Interviewer: This site on a PBECR2 nuclease fold domain-containing protein from Clostridium mixes lysines and histidines with exposed tyrosines and aspartates. How does one small binder satisfy positive charge, aromatic rings and negative charge together?

The target sequence is: MGKTSEYMKIGTLTKEIATLKNFKYPGKVYAAPGVLKHIQKHKDKFSKTISNNLLSTMENILNDPDYVGCAPDKEGTSLELIKRIGDNMLLAIQFDTIDNYIYVASLYPITEAKLDNRLNSKRIVKV

The starting minibinder, 88 residues long, is: DNEFFDQLMDVDDDDEGSLDYVLHLLRMFRDNKDYMSKKDFDKAKKKLKRIVEKNVPNKDVKKALKKFKDKLDGSIADLQKEVERLMQ

Structure prediction before any mutation:
Amino acid sequence: MGKTSEYMKIGTLTKEIATLKNFKYPGKVYAAPGVLKHIQKHKDKFSKTISNNLLSTMENILNDPDYVGCAPDKEGTSLELIKRIGDNMLLAIQFDTIDNYIYVASLYPITEAKLDNRLNSKRIVKV
Amino acid sequence: DNEFFDQLMDVDDDDEGSLDYVLHLLRMFRDNKDYMSKKDFDKAKKKLKRIVEKNVPNKDVKKALKKFKDKLDGSIADLQKEVERLMQ
């Protein structure tokens, strides 16, 4: 993991959460500093509490999501973790099959309508 | 709906070109290229090229980027490798 030496570990994805949507790679989850900077730059999408506590917010979503999902075409290597923290916050993570680690792809809020649609279509499941 | 594409188009070419973030974007592109429309793929490729050109003025990266313009699979890996060297 020399390539993640500068990355921030945000937590550990448990097997229990991973298997809810057939994600094959439980383990440590990392965020590149530039990803964190990008998310922070767009902080007007979040409450001040979330933007001031970005790493702990991601850790809380990772450890205790309210919903788990996966984009239909990315089963096995992608996971969507959703937690209500004021807004419904979605943490997207993906496994790097070349370098063998889980990375944070994005963090963004989703609307109640989108949440309901994804529940109805079985894209996400309640934990 | 396409969170990678939306993220990439939101990138500030002038401000968000740190080497670790360029590597992240290359990684995301590699991992998402097969799940985009051709139109979104072409746009994403063009945007990523601009980010690299603007923020990584290195001769070896420039060579790898030229291959990236013309080819896809092997050229992504080459570009990642050259950017990784600069982080050493």
């Amino acid at each position: 993991m020399g390539k993640t030496s500068e990355y921030m570990k945000i937590g550990t994805l448990t097997k229990e959460i991973a298997t809810l949507k057939n994600f094959k790679y439980p383990g440590k989850v990392y965020a590149a500093p530039g990803v964190l900077k990008h998310i922070q730059k767009h902080k007007d999408k979040f409450s001040k509490t979330i933007s001031n506590n970005l790493l702990s917010t991601m850790e809380n979503i990772l450890n205790d999501p309210d919903y788990v999902g996966c984009a239909p075409d990315k089963e096995g290597t992608s996971l969507e973790l959703i937690k209500r923290i004021g807004d419904n916050m979605l943490l997207a993570i993906q496994f790097d099959t070349i370098d063998n680690y889980i990375y944070v792809a994005s963090l963004y809020p989703i609307t109640e309508a989108k949440l309901d649609n994804r529940l109805n279509s079985k894209r996400i499941v309640k934990v | 709906d396409n969170e990678f594409f939306d993220q990439l188009m939101d990138v500030d070419d002038d401000d968000e070109g740190s080497l670790d973030y360029v590597l992240h974007l290359l990684r995301m592109f590699r991992d998402n290229k097969d799940y985009m429309s051709k139109k979104d793929f072409d746009k994403a490729k063009k945007k990523l090229k601009r980010i690299v050109e603007k923020n990584v003025p290195n001769k070896d990266v420039k060579k790898a980027l030229k291959k990236f313009k013309d080819k896809l699979d092997g050229s992504i890996a080459d570009l990642q490798k050259e950017v990784e060297r600069l982080m050493q």

Designer: We can follow that through rounds of changes, each made on the best design so far and compared with it. Every verdict on binding comes from a predicted interface, so structures and outcomes alike are computed, not measured.

Interviewer: The first round changes the binder by D31->N, Y35->H and A77->F. What happens?

Designer: D31 hydrogen-bonds to target Y103, Y35 rests against target D73 and K74, and A77 has no steady partner. The variant outperforms the start in silico, and all three changes carry forward. N31 adds a hydrogen bond to target D96, H35 adds one to target D73, and F77 reaches target I98. Removing a negative charge beside D96 plausibly helps, though the credit cannot be divided.

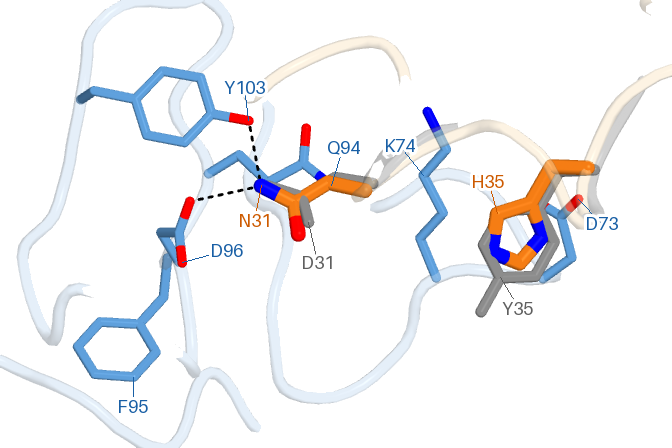
D31->N and Y35->H, with old side chains in gray, new ones in orange, and target residues including D73, K74, D96 and Y103 in blue. The close-ups each come from a single predicted structure, whose polar contacts are dashed; the text goes by what most predictions agree on, which may be fewer bonds.

Interviewer: What about Q7->R with E16->D?

Designer: Q7, in the first helix, touches target H38 and bonds to the backbone of target A105. Loop residue E16 engages target H38 and K41. This pair is predicted to bind far worse. R7 lies against target S106 and Y108 instead, and D16 only grazes K41. Losing both sets of contacts with H38 may be the cost.

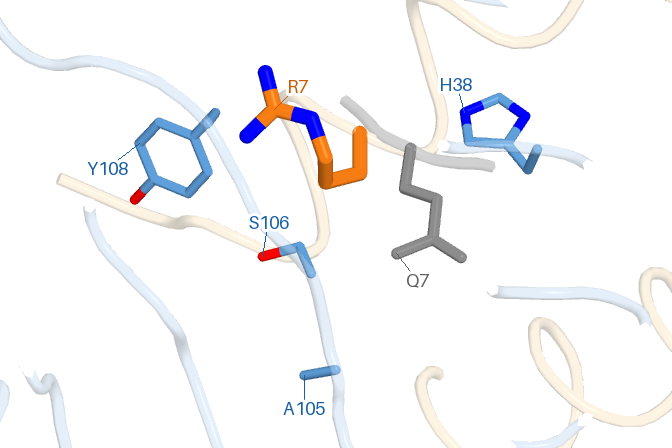
Q7->R with target H38, A105, S106 and Y108.

Interviewer: And S18->D with M28->G?

Designer: S18 skims target G34, while M28, in the second helix, covers target Y103 and A105. The design underperforms badly in silico. D18 gains a salt bridge to target K37, but G28 hardly reaches Y103 and the binder shifts. Glycine probably leaves a gap and loosens the helix.

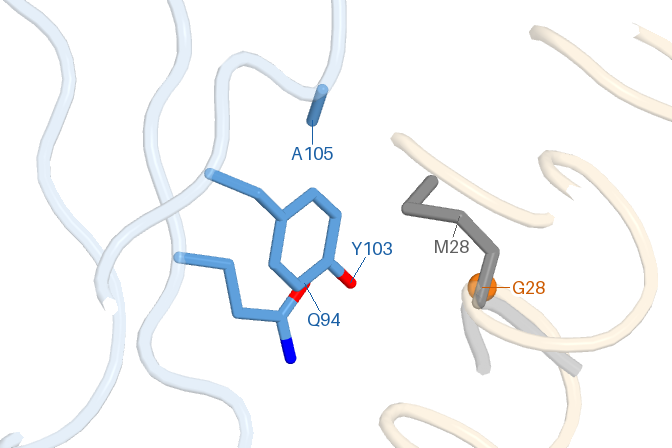
M28->G with target Q94, Y103 and A105.

Interviewer: How do Q7->R, Y21->D and R30->K fare?

Designer: Q7 meets target H38 and A105, Y21 lies on target G34, V35 and H38, and R30 pairs with target D96 and D99. Predicted binding is far worse, with no reliable placement of the binder. There are no new contacts to interpret, though trading a packed ring for a small acid is a reasonable suspect.

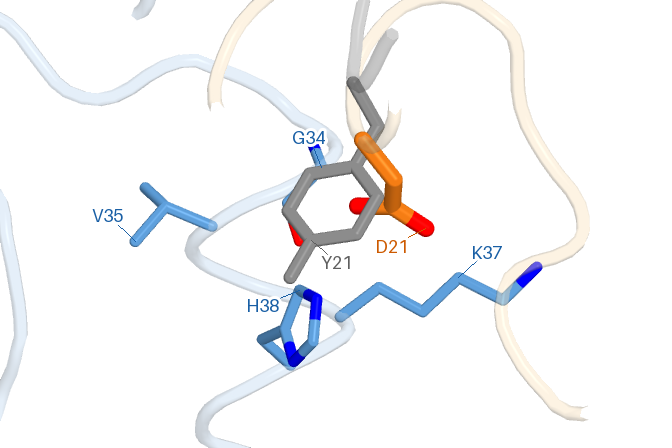
Y21->D with target G34, V35, K37 and H38.

Interviewer: What comes of D10->Y and N31->G?

Designer: D10 touches target H38 and hydrogen-bonds to target H42, while N31 bonds to target D96 and Y103. The variant is predicted to bind much worse, and its position on the target is uncertain. Removing hydrogen bonds at two separate patches could explain that.

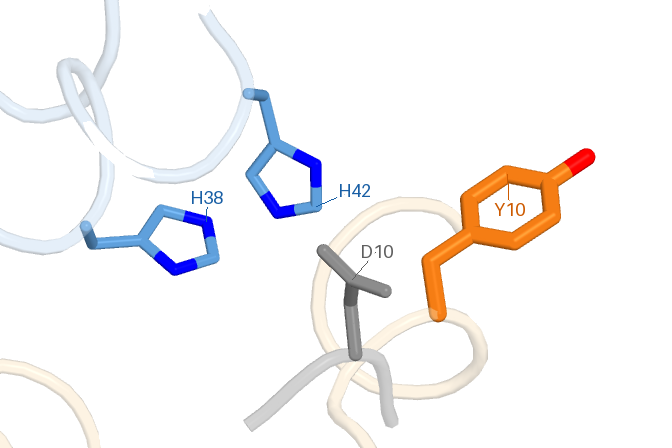
D10->Y with target H38 and H42.

Interviewer: Next are Q7->L, N32->T and Q80->A. What do they replace?

Designer: All replace hydrogen-bonding residues: Q7 links to the target's A105 backbone, N32 to its K74 and Q94, and Q80 to its D99. The result underperforms by a wide margin in silico. The binder moves, T32 keeps only K74, L7 brushes target S106, and A80 has no lasting contact. Leucine and alanine side chains cannot hydrogen-bond, which likely contributes.

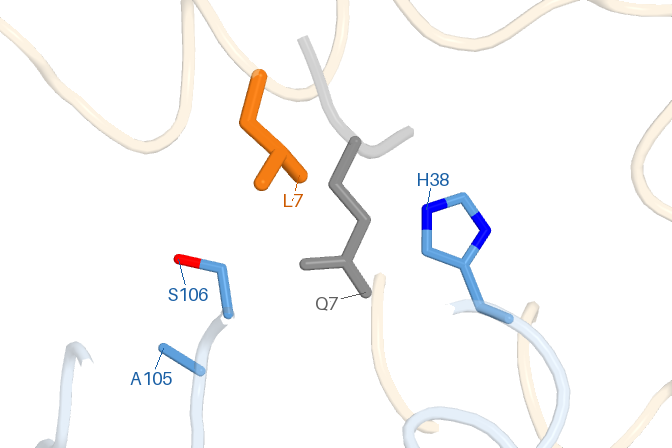
Q7->L with target H38, A105 and S106.

Interviewer: What about E16->D with K69->I?

Designer: E16 bonds to target H38 and forms a salt bridge with target K41. K69, in the fourth helix, makes no steady contact. This design is predicted to bind far better and becomes the best design so far. The binder repositions, with D16 holding K41 and bonding to target H42, while binder H24 takes over the target A105 backbone from Q7. The shorter acid may suit this placement. However, it also appeared in a losing pair with Q7->R, so context seems to matter, and the contacts don't explain any part played by I69.

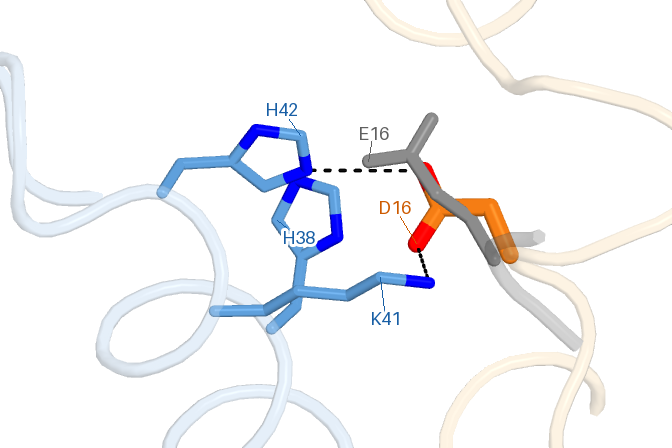
E16->D with target H38, K41 and H42, the old binder laid onto the new pose.

Interviewer: Then I76->V and E84->K, both in the fifth helix?

Designer: The backbone of I76 bonds to target D99, and E84 leans on target K3. Predicted binding stays about level, so neither change is kept. V76 preserves the backbone bond, and K84 pairs with target E6. That new salt bridge apparently offers little net gain.

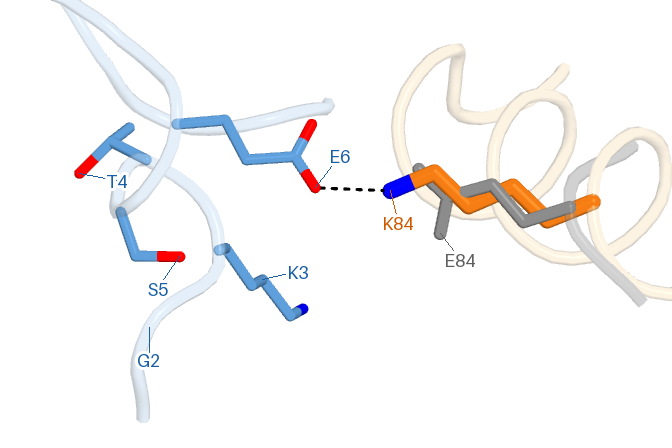
E84->K with target residues G2 through E6.

Interviewer: What do D15->P and M28->R do?

Designer: D15 bonds through its backbone to target K41, and M28 now rests on target A105. The variant roughly ties in silico and is set aside. R28 still covers A105, suggesting that another long side chain can serve. P15 scarcely meets K41 and binder D16 loses its links to target K41 and H42, so the contacts don't fully explain the tie.

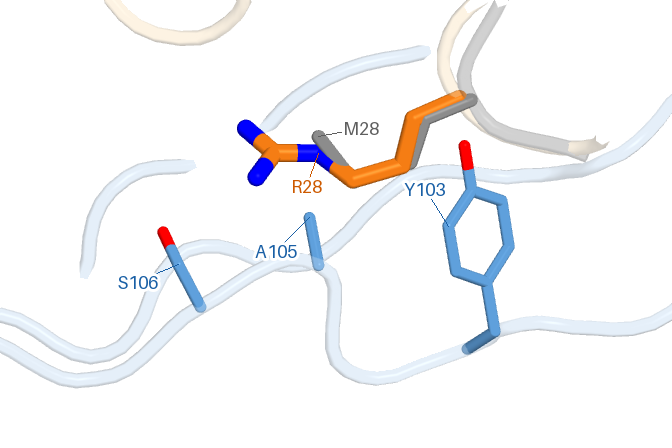
M28->R with target Y103, A105 and S106.

Interviewer: How about R27->H, N31->K and N32->H along the second helix?

Designer: R27 forms salt bridges with target D96 and D99 and lies against target Y101 and Y103. N31 bonds to D96 and Y103, and N32 to target K74. These changes are predicted to make binding far worse. H32 retains K74, but H27 loses D99 and Y101, and K31 turns toward target T77 and Q94. Histidine probably lacks the reach and charge to replace arginine here.

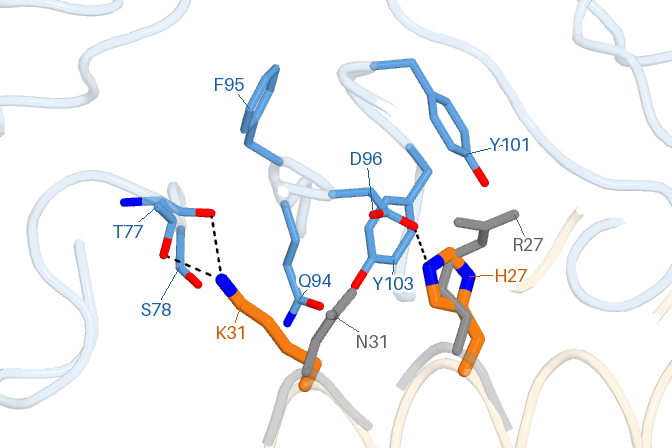
R27->H and N31->K with target residues including T77, Q94, D96, Y101 and Y103.

Interviewer: And I76->R with F77->V?

Designer: Both old residues bond to target D99 through their backbones, and the F77 ring nestles against target Y7, D99 and Y101. In silico, the pair underperforms heavily. R76 lies on target I98, while V77 makes only glancing contact with I98 and D99. Valine seems too small to fill the ring's place, though the arginine may share the blame.

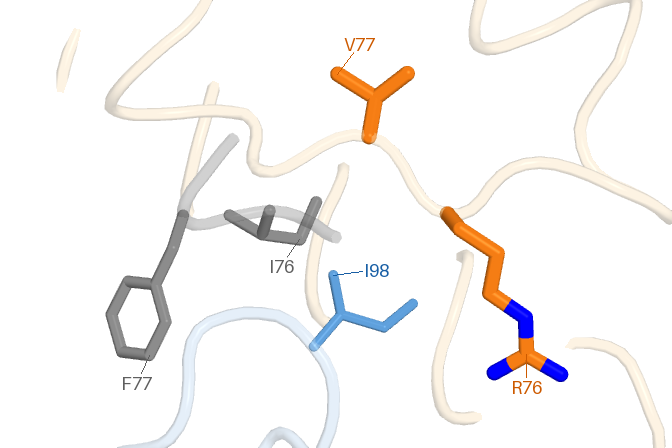
F77->V and I76->R with target I98, the old binder laid onto the new pose.

Interviewer: What follows from Q7->L, Y21->H and N31->E?

Designer: Q7 now only skirts target A105 and S106, Y21 bonds to target H38, and N31 bridges target D96 and Y103. Binding is predicted to be much worse. The binder shifts, with L7 and H21 both touching H38, and E31 puts a negative charge beside D96. Repulsion is a likely factor, consistent with the earlier gain when binder D31 was replaced.

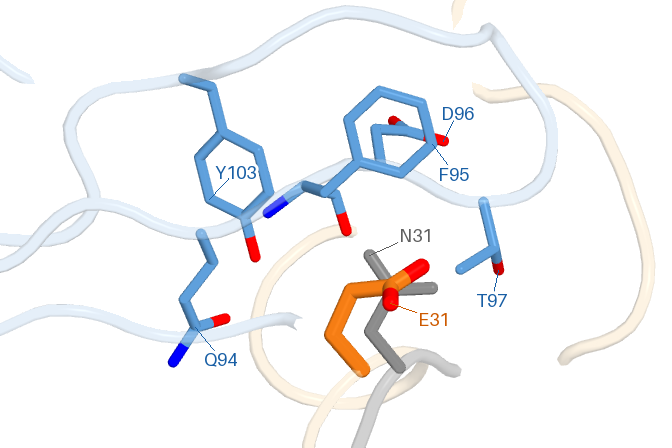
N31->E with target residues including Q94, D96 and Y103.

Interviewer: Take D1->F, E3->K and Y21->T. How do they compare?

Designer: D1 pairs with target R118 and R123, E3 bonds to target Y108, and Y21 sits against target H38. This combination falls far behind in predicted binding. F1 loses the salt bridges, binder K3 still touches Y108, and T21 only grazes target G34 and K37. Binder D16 loses its bonds too. Either the missing ring or the lost acids could be responsible.

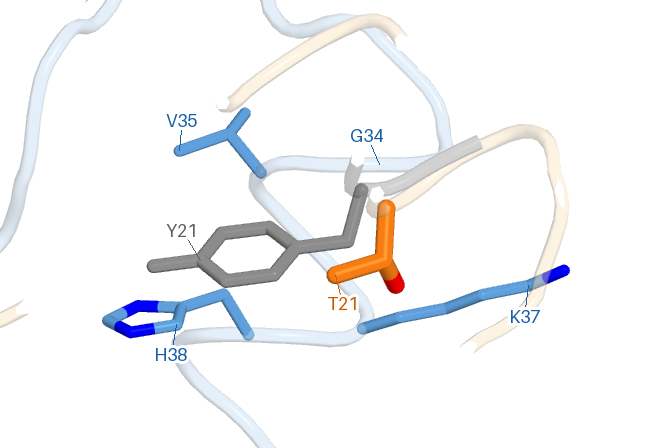
Y21->T with target G34, V35, K37 and H38.

Interviewer: What about R27->K with the binder's own D73->S?

Designer: R27 holds target D96, D99, Y101 and Y103, whereas binder D73 just brushes target I98. The variant is predicted to bind worse. K27 keeps a hydrogen bond to Y101 but neither salt bridge, and S73 has no stable partner. Positive charge alone appears insufficient, perhaps because arginine's broad, flat end can engage several groups at once.

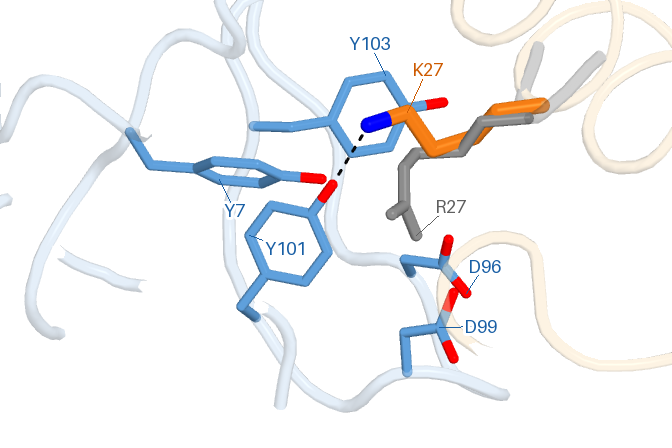
R27->K with target Y7, D96, D99, Y101 and Y103.

Interviewer: And E3->H with M28->Q?

Designer: E3 bonds to target Y108 but sits near the like charge of target E80, and M28 touches target A105. The prediction is essentially unchanged, and neither change carries forward. H3 stays against Y108 and Q28 against A105. Relief from repulsion may offset the lost hydrogen bond.

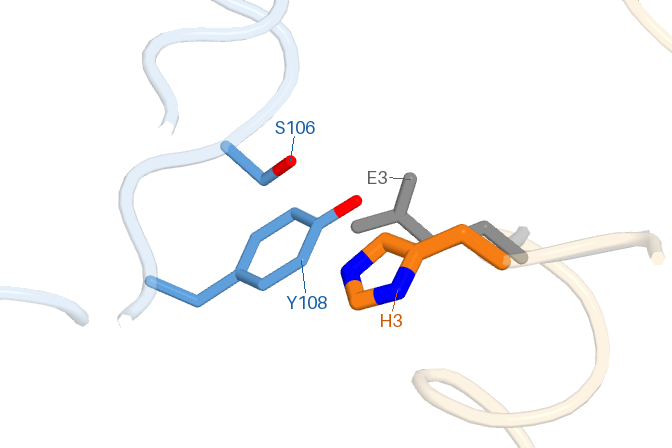
E3->H with target S106 and Y108.

Interviewer: How do R27->F and F77->M turn out?

Designer: R27 pairs with target D96 and D99 and bonds to target Y101, while F77 covers target Y7, D99 and Y101. The design underperforms sharply in silico. M77 keeps the same partners, whereas F27 touches target D96 and Y103 without salt bridges or a hydrogen bond. That points toward position 27, without clearing the methionine.

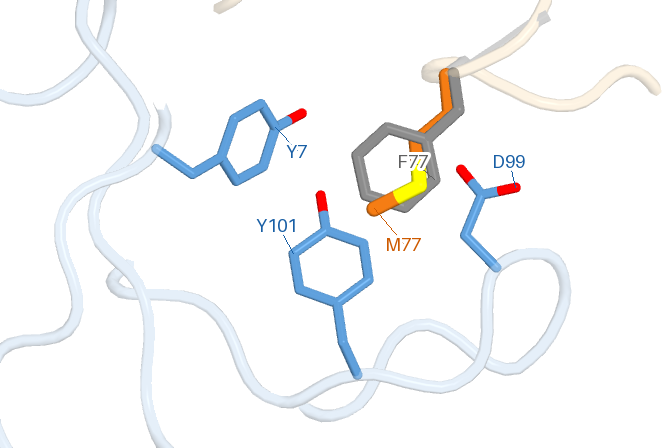
F77->M with target Y7, D99 and Y101.

Interviewer: What happens with M28->E and I76->V?

Designer: M28 rests on target A105, and the I76 backbone bonds to target D99. This pair outperforms the best design so far in silico, and both changes are kept. E28 retains A105 and adds packing and a hydrogen bond with target Y103, while V76 keeps its backbone bond. Glutamate is the likelier contributor, since the valine also appeared in a neutral round, but neither is tested alone.

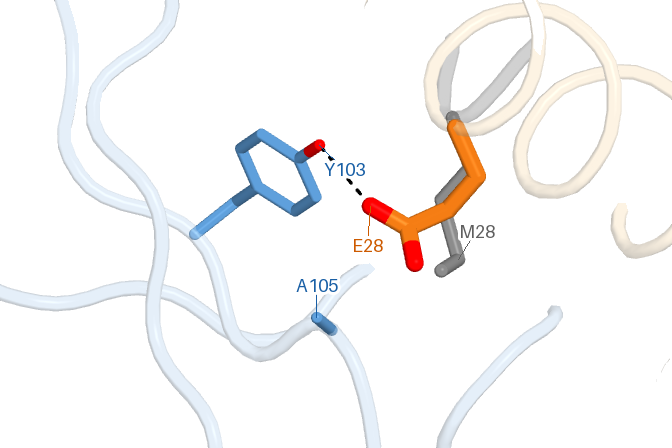
M28->E with target Y103 and A105.

Interviewer: And Y21->F with N32->D?

Designer: Y21 lies against target G34 and H38, hydrogen-bonding to the latter, and N32 bonds to target K74. Predicted binding is worse. F21 keeps the packing without the hydrogen bond, and D32 forms a salt bridge with K74, while binder E28 loses target Y103. The missing hydroxyl may matter, or the new acid may disturb E28 one helical turn away.

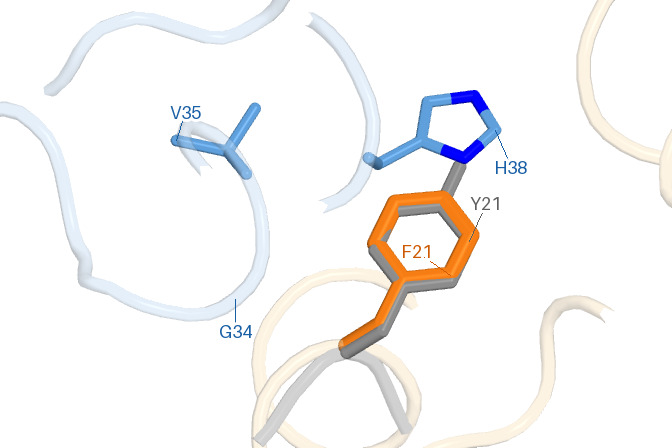
Y21->F with target G34, V35 and H38.

Interviewer: Which design is best overall?

Designer: The one carrying E16->D, M28->E, D31->N, Y35->H, K69->I, I76->V and A77->F. It is predicted to bind far better than the start, with a confidently modelled interface.

Its sequence is: DNEFFDQLMDVDDDDDGSLDYVLHLLREFRNNKDHMSKKDFDKAKKKLKRIVEKNVPNKDVKKALKKFIDKLDGSVFDLQKEVERLMQ

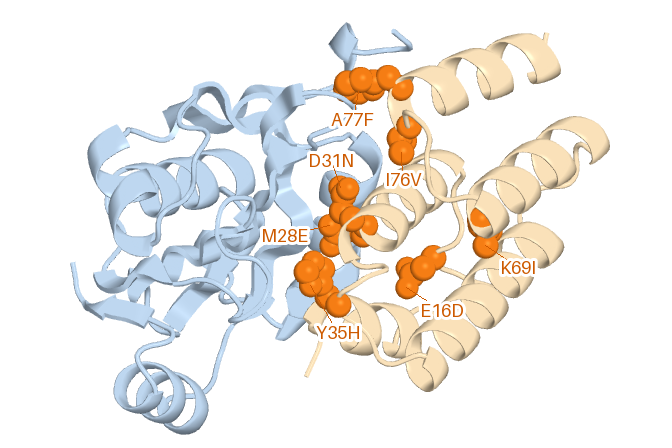
The whole final complex, with the target in pale blue, the binder in pale orange, and side chains that differ from the start as orange spheres.

Interviewer: So what does this target want from a binder?

Designer: Because the changes come in groups, single-position lessons are inferences. The predictions favor an interface carried by the binder's second helix, with arginine at 27 spanning target D96 and D99, and neutral asparagine at 31 bonding to target D96 and Y103. They favor tyrosine at 21 against target H38, and a long side chain at 28, with glutamate adding a bond to Y103. Binder H24 holds the target A105 backbone, though it is never varied.

Around that helix, the favored design places aspartate at 16 by target K41 and H42, hydrogen-bonding residues at 32 and 35 by target K74 and D73, and a large hydrophobic side chain at 77 against target Y7 and Y101. The predictions argue against replacing arginine at 27, putting an acid at 31, introducing glycine into the second helix, or shrinking the rings at 21 and 77.